# Substitutions in an antibody Fv against a MoaD/ThiS family protein

A tyrosine on a beta strand is the landmark of this site on the target, a MoaD/ThiS family protein from a Sphingobacteriaceae bacterium. The binder was an antibody Fv. All structures and binding effects here were inferred by computation, not observed.

Target sequence: MEDIRIDLYGVLAEIAGKQQLIYSNIKDIHSLKKKVNTNFPEMDAYNYIIAINNMIVHENVQIPLGSSIALMPPFSGG

Starting Fv: VH: EVQLQQSGPGLVKPSQTLSLTCAISGDSFTNTNVDWNWIRQSPSRGLEWLGRTAYRAMVLNDYAVSVKSRITINPDTSKNQFSLQLNSVTPEDTAVYYCARLYILSRYGIVINAYDVWGQGTMVTVSS VL: QAVVTQPASVSGSPGQSITISCTGTSSKIGNLDYVSWYQQHPGKAPKLIIYETSKRPSGISYRFSGSKSGNTASLTISGLQAEDEANYYCSSDYLPGSFGGGTKVTVL

Binder residues carry H: for the heavy chain or L: for the light chain, and unprefixed residues belong to the target. Numbering runs sequentially along each chain, not by an antibody scheme. Each mutant was compared with the parent sequence, meaning the best design up to that point.

## 1. H:Tyr103 to Leu and H:Leu105 to Met

Introducing H:Tyr103 to Leu and H:Leu105 to Met in CDR-H3 improved predicted binding. H:Leu105 had only grazed the target's Arg5, whereas the longer, flexible methionine lay against it. Position H:103 had no lasting contact before or after, and H:Ile104 lost a backbone hydrogen bond to Arg5. The new packing may have helped, but neither substitution was tested alone. Both were carried forward.

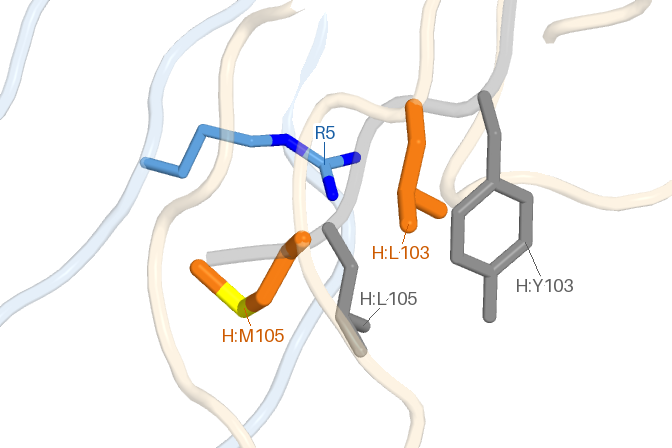
H:Leu105 to Met and H:Tyr103 to Leu with Arg5, showing old side chains in gray, new ones in orange and target residues in blue. Here and below, any dashes link polar atoms that lie close in one sampled model; the text follows the consensus of the predictions, so the two can differ.

## 2. H:Ala114 to Phe

Versus the parent sequence, the H:Ala114 to Phe mutant was predicted to be much the stronger binder. Neither side chain at this CDR-H3 position held a steady contact with the target, but its neighbors changed. The H:Gly109 backbone gained a hydrogen bond to Asp3, and H:Val111 settled against Arg5 and Gln20. Packing was lost between H:Thr32 and Ser68, H:Arg52 and Gln19, and H:Met105 and Arg5. The bulky ring may have acted indirectly by reshaping the loop. It joined the parent sequence.

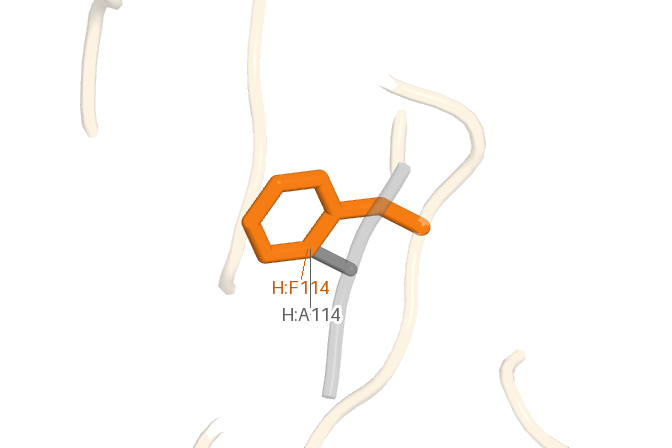
H:Ala114 to Phe, with no target residue near enough to draw.

## 3. H:Arg56 to Met and H:Tyr108 to Asn

Put simply, H:Arg56 to Met with H:Tyr108 to Asn made the modelled Fv stick far less tightly. In CDR-H2, H:Arg56 had formed a salt bridge with Asp7 and rested on Tyr9 and Ala70, despite the like charge of Arg5 nearby. H:Tyr108 in CDR-H3 had merely brushed Asp3. The mutant could not be placed reliably on the target. Losing the salt bridge was the likelier cause, though the pair did not separate the two effects.

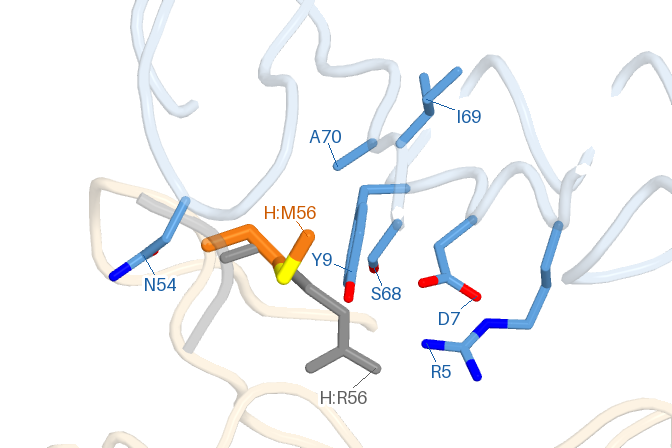
H:Arg56 to Met, with target residues including Arg5, Asp7, Tyr9 and Ala70.

## 4. H:Ile110 to Glu

Introducing H:Ile110 to Glu in CDR-H3 brought a steep decline in predicted binding. Both side chains only skimmed Ile22, and H:Arg52 regained packing on Gln19, so the contacts did not explain the drop. A carboxylate may have been poorly suited to a spot beside hydrophobic Ile22.

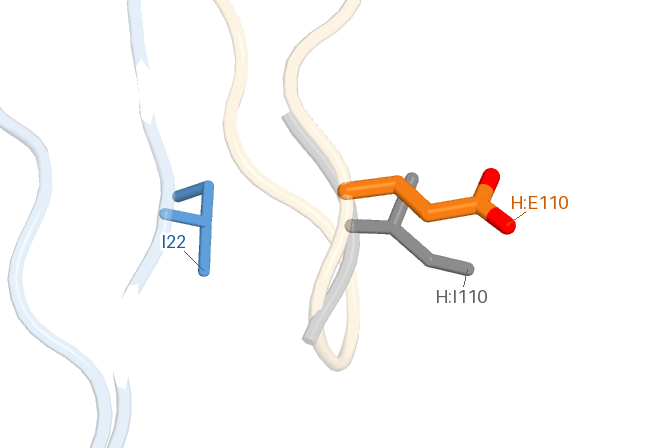
H:Ile110 to Glu beside the target's Ile22.

## 5. H:Asp35 to Ser and L:Asp93 to Glu

Against the parent sequence, the mutant combining H:Asp35 to Ser and L:Asp93 to Glu was computed to be the weaker binder. H:Asp35 in CDR-H1 had hydrogen bonded to Tyr9, while the shorter serine made no stable contact. In CDR-L3, the glutamate gave up the faint touch that L:Asp93 had on Gln19. H:Arg52 gained packing on Gln19. The lost hydrogen bond was a plausible cause, but either substitution could have contributed.

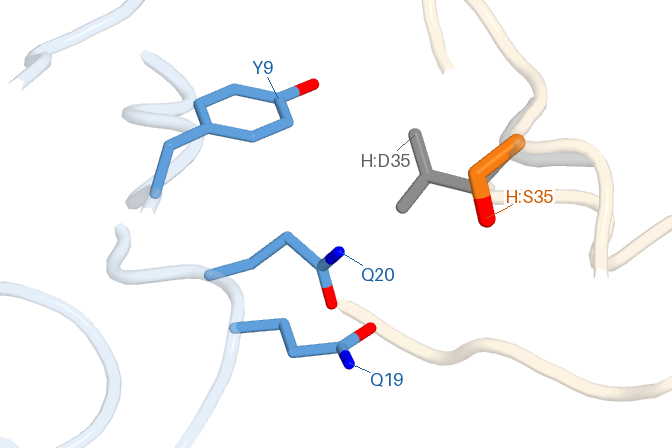
H:Asp35 to Ser with Tyr9, Gln19 and Gln20.

## 6. H:Arg52 to Ile

In short, H:Arg52 to Ile greatly loosened the predicted grip. This CDR-H2 arginine had donated a hydrogen bond to the Leu8 backbone while lying against Tyr9. Isoleucine is shorter and has no side-chain donor, and it scarcely reached Tyr9 and Gln19. New packing of H:Ala57 on Ile56 apparently could not compensate.

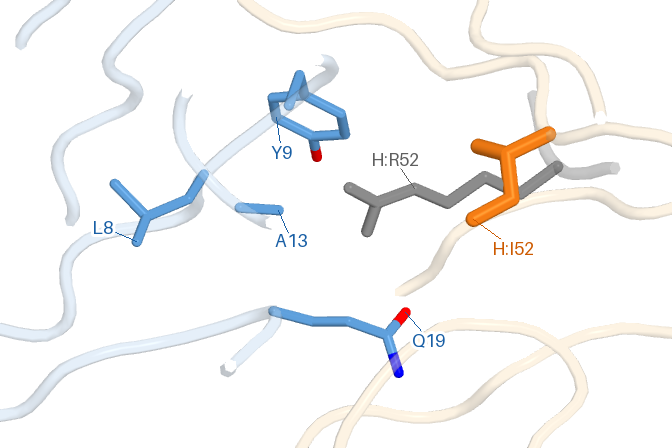
H:Arg52 to Ile with Leu8, Tyr9, Ala13 and Gln19.

## 7. H:Asp35 to Val

With H:Asp35 to Val came a decline in computed binding. Valine kept only a glancing contact with Tyr9, and its nonpolar side chain could not replace the hydrogen bond, although H:Thr32 regained packing on Ser68. As a lone substitution, it supported the idea that Tyr9 wanted a polar partner here.

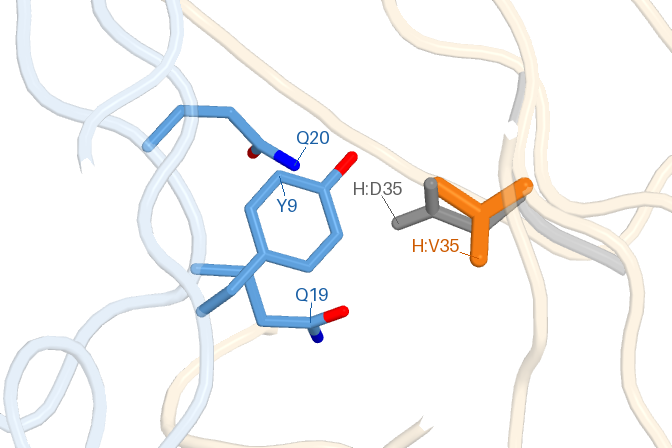
H:Asp35 to Val with Tyr9, Gln19 and Gln20.

## 8. H:Ile104 to Asp

Compared with the parent sequence, H:Ile104 to Asp was expected to give a far weaker binder. The CDR-H3 isoleucine had nestled against Arg5 and Gln20, and no dependable binding arrangement emerged for the mutant. An acid near an arginine can look attractive, but arginine and glutamine also offer aliphatic stems for packing. Those stems were probably what suited isoleucine.

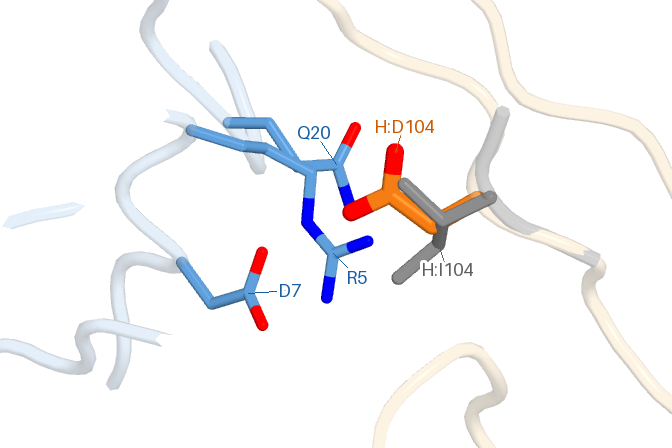
H:Ile104 to Asp laid onto the earlier design's pose, with Arg5, Asp7 and Gln20.

## 9. H:Leu102 to Arg

Simply put, H:Leu102 to Arg made the Fv hold on much less tightly in the prediction. This CDR-H3 leucine had hardly met Gln19, and arginine formed a hydrogen bond to it. H:Thr32 on Ser68, H:Arg52 on Gln19 and the H:Ile104 backbone bond to Arg5 all returned, but H:Asp35 lost its bond to Tyr9. That loss, perhaps with the cost of housing a large charged group, seemed to outweigh the added contacts.

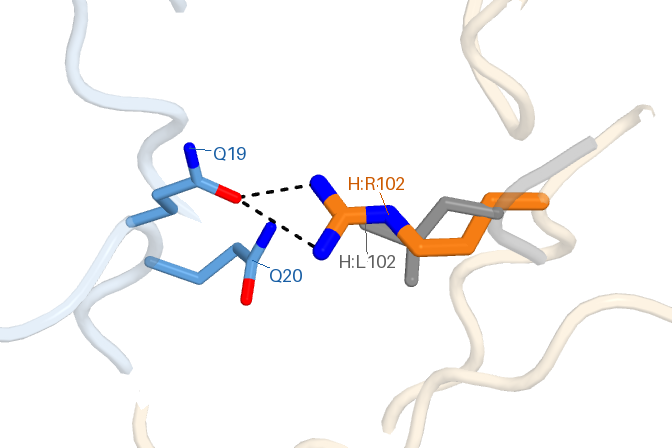
H:Leu102 to Arg with Gln19 and Gln20.

## 10. H:Arg56 to Val

Introducing H:Arg56 to Val caused a large fall in predicted binding, and the modelled complex became uncertain. Valine had no charge to pair with Asp7 and probably too little reach to cover Tyr9 and Ala70 as arginine had. This time H:Tyr108 was unchanged, so replacing the arginine alone was enough.

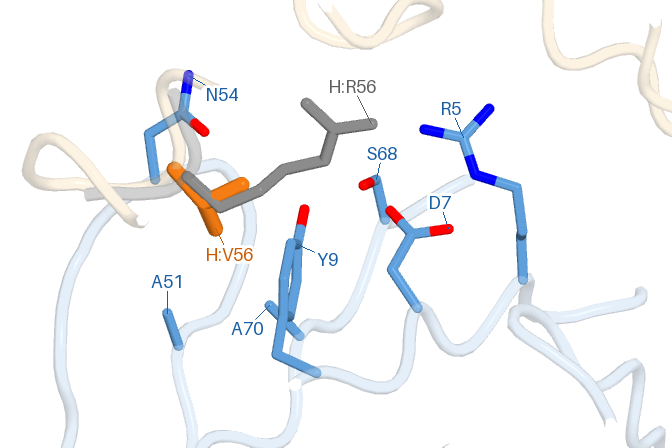
H:Arg56 to Val, with target residues including Asp7, Tyr9, Ala51 and Ala70.

## 11. H:Arg52 to Gly

Next to the parent sequence, the H:Arg52 to Gly mutant was modelled as a much weaker binder. Glycine removed the side chain that had bonded to the Leu8 backbone and leaned on Tyr9, and no trustworthy placement was found. Together with the isoleucine result, this suggested a need for arginine's length and hydrogen bond donors.

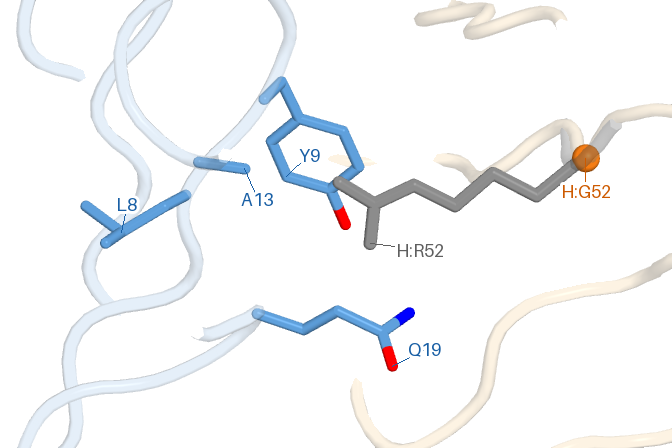
H:Arg52 to Gly laid onto the earlier design's pose, with Leu8, Tyr9, Ala13 and Gln19.

## 12. H:Asp35 to Tyr

In plain terms, H:Asp35 to Tyr left the Fv with a far looser predicted hold. The new ring packed against Tyr9, but the hydrogen bond disappeared, as did the packing of H:Arg52 on Tyr9. H:Thr32 picked up Ser68 again. Crowding of the arginine may explain why tyrosine fared worse than the smaller serine and valine.

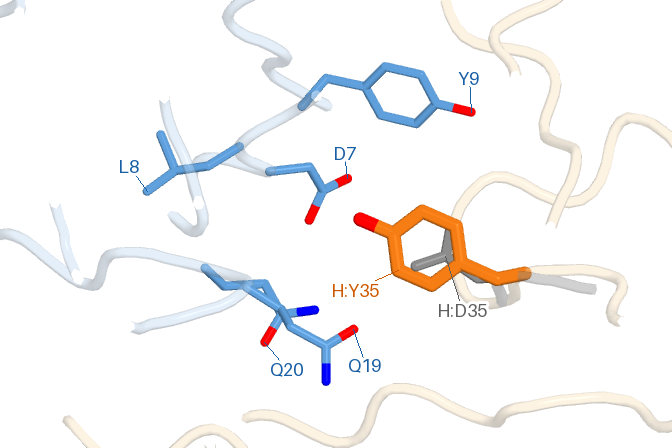
H:Asp35 to Tyr with Asp7, Leu8, Tyr9, Gln19 and Gln20.

## 13. H:Gly109 to Arg

Introducing H:Gly109 to Arg in CDR-H3 produced essentially no shift in predicted binding. The hydrogen bond to Asp3 came from the backbone and survived, which probably explained the tolerance. L:Tyr94 also gained a main-chain hydrogen bond with Gln19, without evident benefit. The parent sequence kept its glycine.

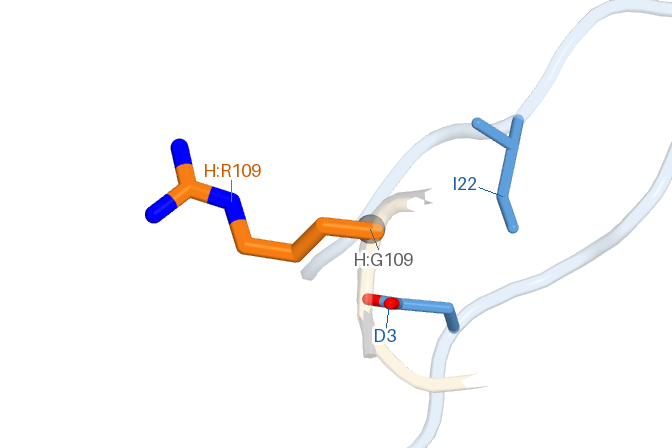
H:Gly109 to Arg with Asp3 and Ile22.

## 14. H:Arg107 to Lys

Versus the parent sequence, H:Arg107 to Lys was predicted to give about an equally good binder. This CDR-H3 arginine had only brushed Asp3, and lysine made no persistent contact. With the charge preserved, there was apparently little to lose. The substitution was not carried forward.

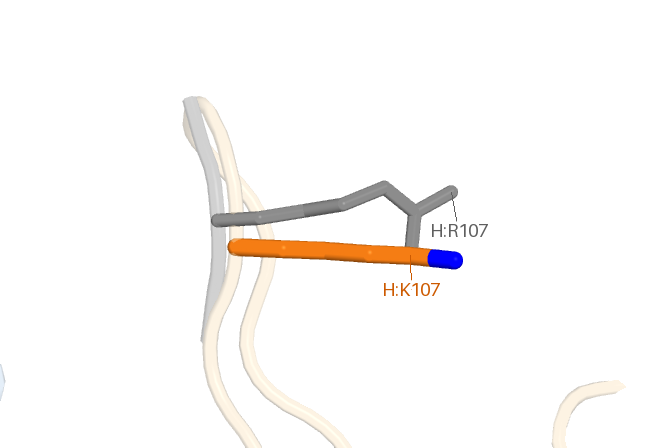
H:Arg107 to Lys, with no target residue near enough to draw.

## 15. L:Leu95 to Tyr

Put simply, L:Leu95 to Tyr made the modelled Fv stick more tightly. In CDR-L3, leucine had rested on Gly17 alone. Tyrosine spread across Ala13 and Glu14 in the helix and Lys18 and Gln19 in the following loop, while its backbone hydrogen bonded to that of Gly17. The broad ring seemed to cover surface that leucine had left unused. It became part of the parent sequence.

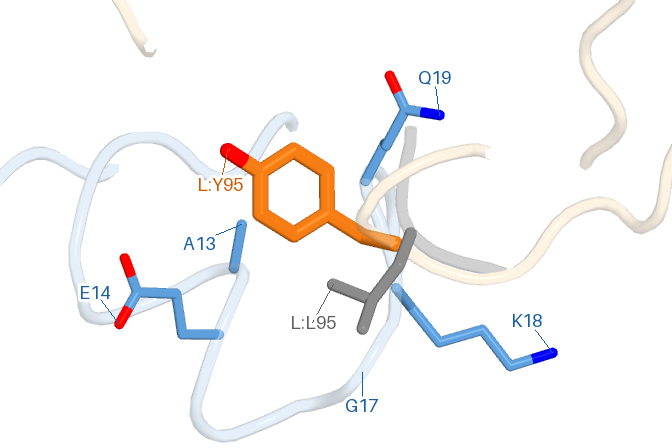
L:Leu95 to Tyr with Ala13, Glu14, Gly17, Lys18 and Gln19.

## 16. H:Asn113 to Ser and L:Asp33 to Glu

Introducing H:Asn113 to Ser and L:Asp33 to Glu lowered predicted binding. H:Asn113 in CDR-H3 had hydrogen bonded to Gln20, whereas serine only grazed Gln19 and Gln20. L:Asp33 in CDR-L1 had formed a salt bridge with Lys18, which dwindled to a marginal contact with glutamate. Both polar pairings appeared sensitive to side-chain length, though their shares of the decline could not be separated.

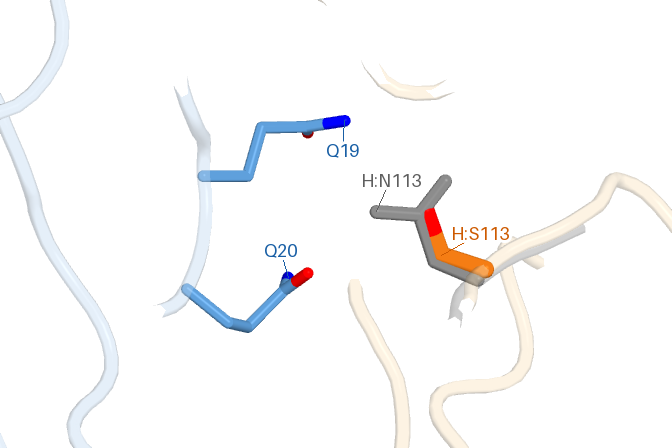
H:Asn113 to Ser with Gln19 and Gln20.

## 17. H:Arg56 to Ser

Relative to the parent sequence, the H:Arg56 to Ser mutant was computed to be far the weaker binder. By now the arginine hydrogen bonded to Tyr9, in addition to its Asp7 salt bridge and its packing on Tyr9 and Ala70. As with methionine and valine, no convincing complex emerged, suggesting that a small hydroxyl could not stand in for a long cationic side chain.

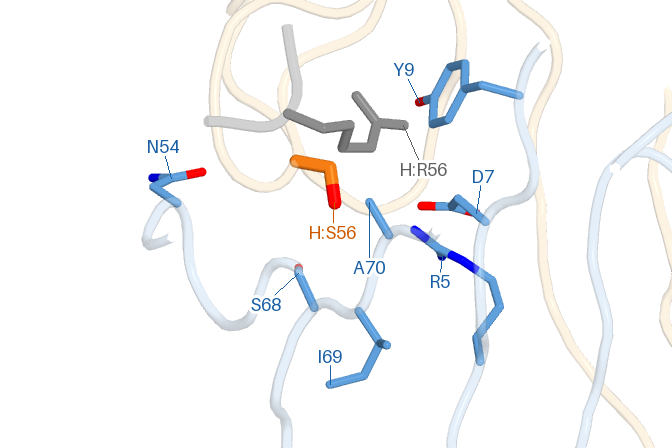
H:Arg56 to Ser, with target residues including Arg5, Asp7, Tyr9 and Ala70.

## The resulting design and what the target wants

The best design overall was mutant 15, carrying H:Tyr103 to Leu, H:Leu105 to Met, H:Ala114 to Phe and L:Leu95 to Tyr. It was predicted to bind far better than the starting Fv, and its interface was modelled with confidence.

Final Fv: VH: EVQLQQSGPGLVKPSQTLSLTCAISGDSFTNTNVDWNWIRQSPSRGLEWLGRTAYRAMVLNDYAVSVKSRITINPDTSKNQFSLQLNSVTPEDTAVYYCARLLIMSRYGIVINFYDVWGQGTMVTVSS VL: QAVVTQPASVSGSPGQSITISCTGTSSKIGNLDYVSWYQQHPGKAPKLIIYETSKRPSGISYRFSGSKSGNTASLTISGLQAEDEANYYCSSDYYPGSFGGGTKVTVL

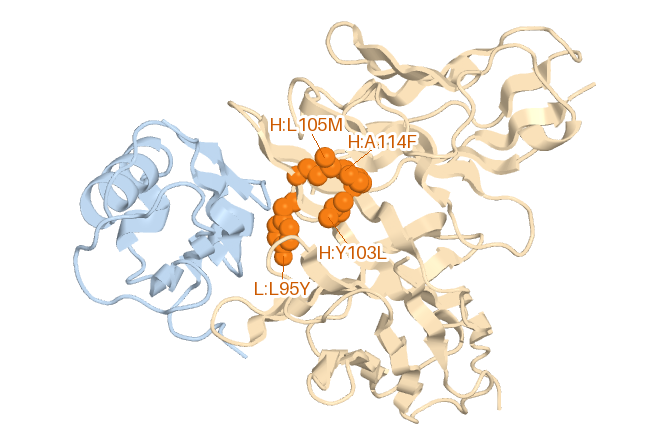
The whole final complex, with the target in pale blue, the binder in pale orange and side chains that differ from the start as orange spheres.

The predictions favored a polar cluster around the target's Tyr9: arginine at H:56 to pair with Asp7, arginine at H:52 to reach the Leu8 backbone, and aspartate at H:35 to hydrogen bond to the tyrosine. Beside it, they favored hydrophobic packing from H:Ile104 and H:Val111 across Arg5 and Gln20. Aromatic rings helped at L:95, covering the helix and loop, and at H:114, probably by shaping CDR-H3. Support for H:Leu103 with H:Met105, and for H:Asn113 with L:Asp33, came only from paired substitutions.

The substitutions tried at H:107 and H:109 made little difference. What the predictions disfavored was replacing either CDR-H2 arginine, exchanging H:Asp35 for a nonpolar or bulky residue, and putting arginine at H:102 or an acid at H:104 or H:110, where the original hydrophobic side chains fared far better.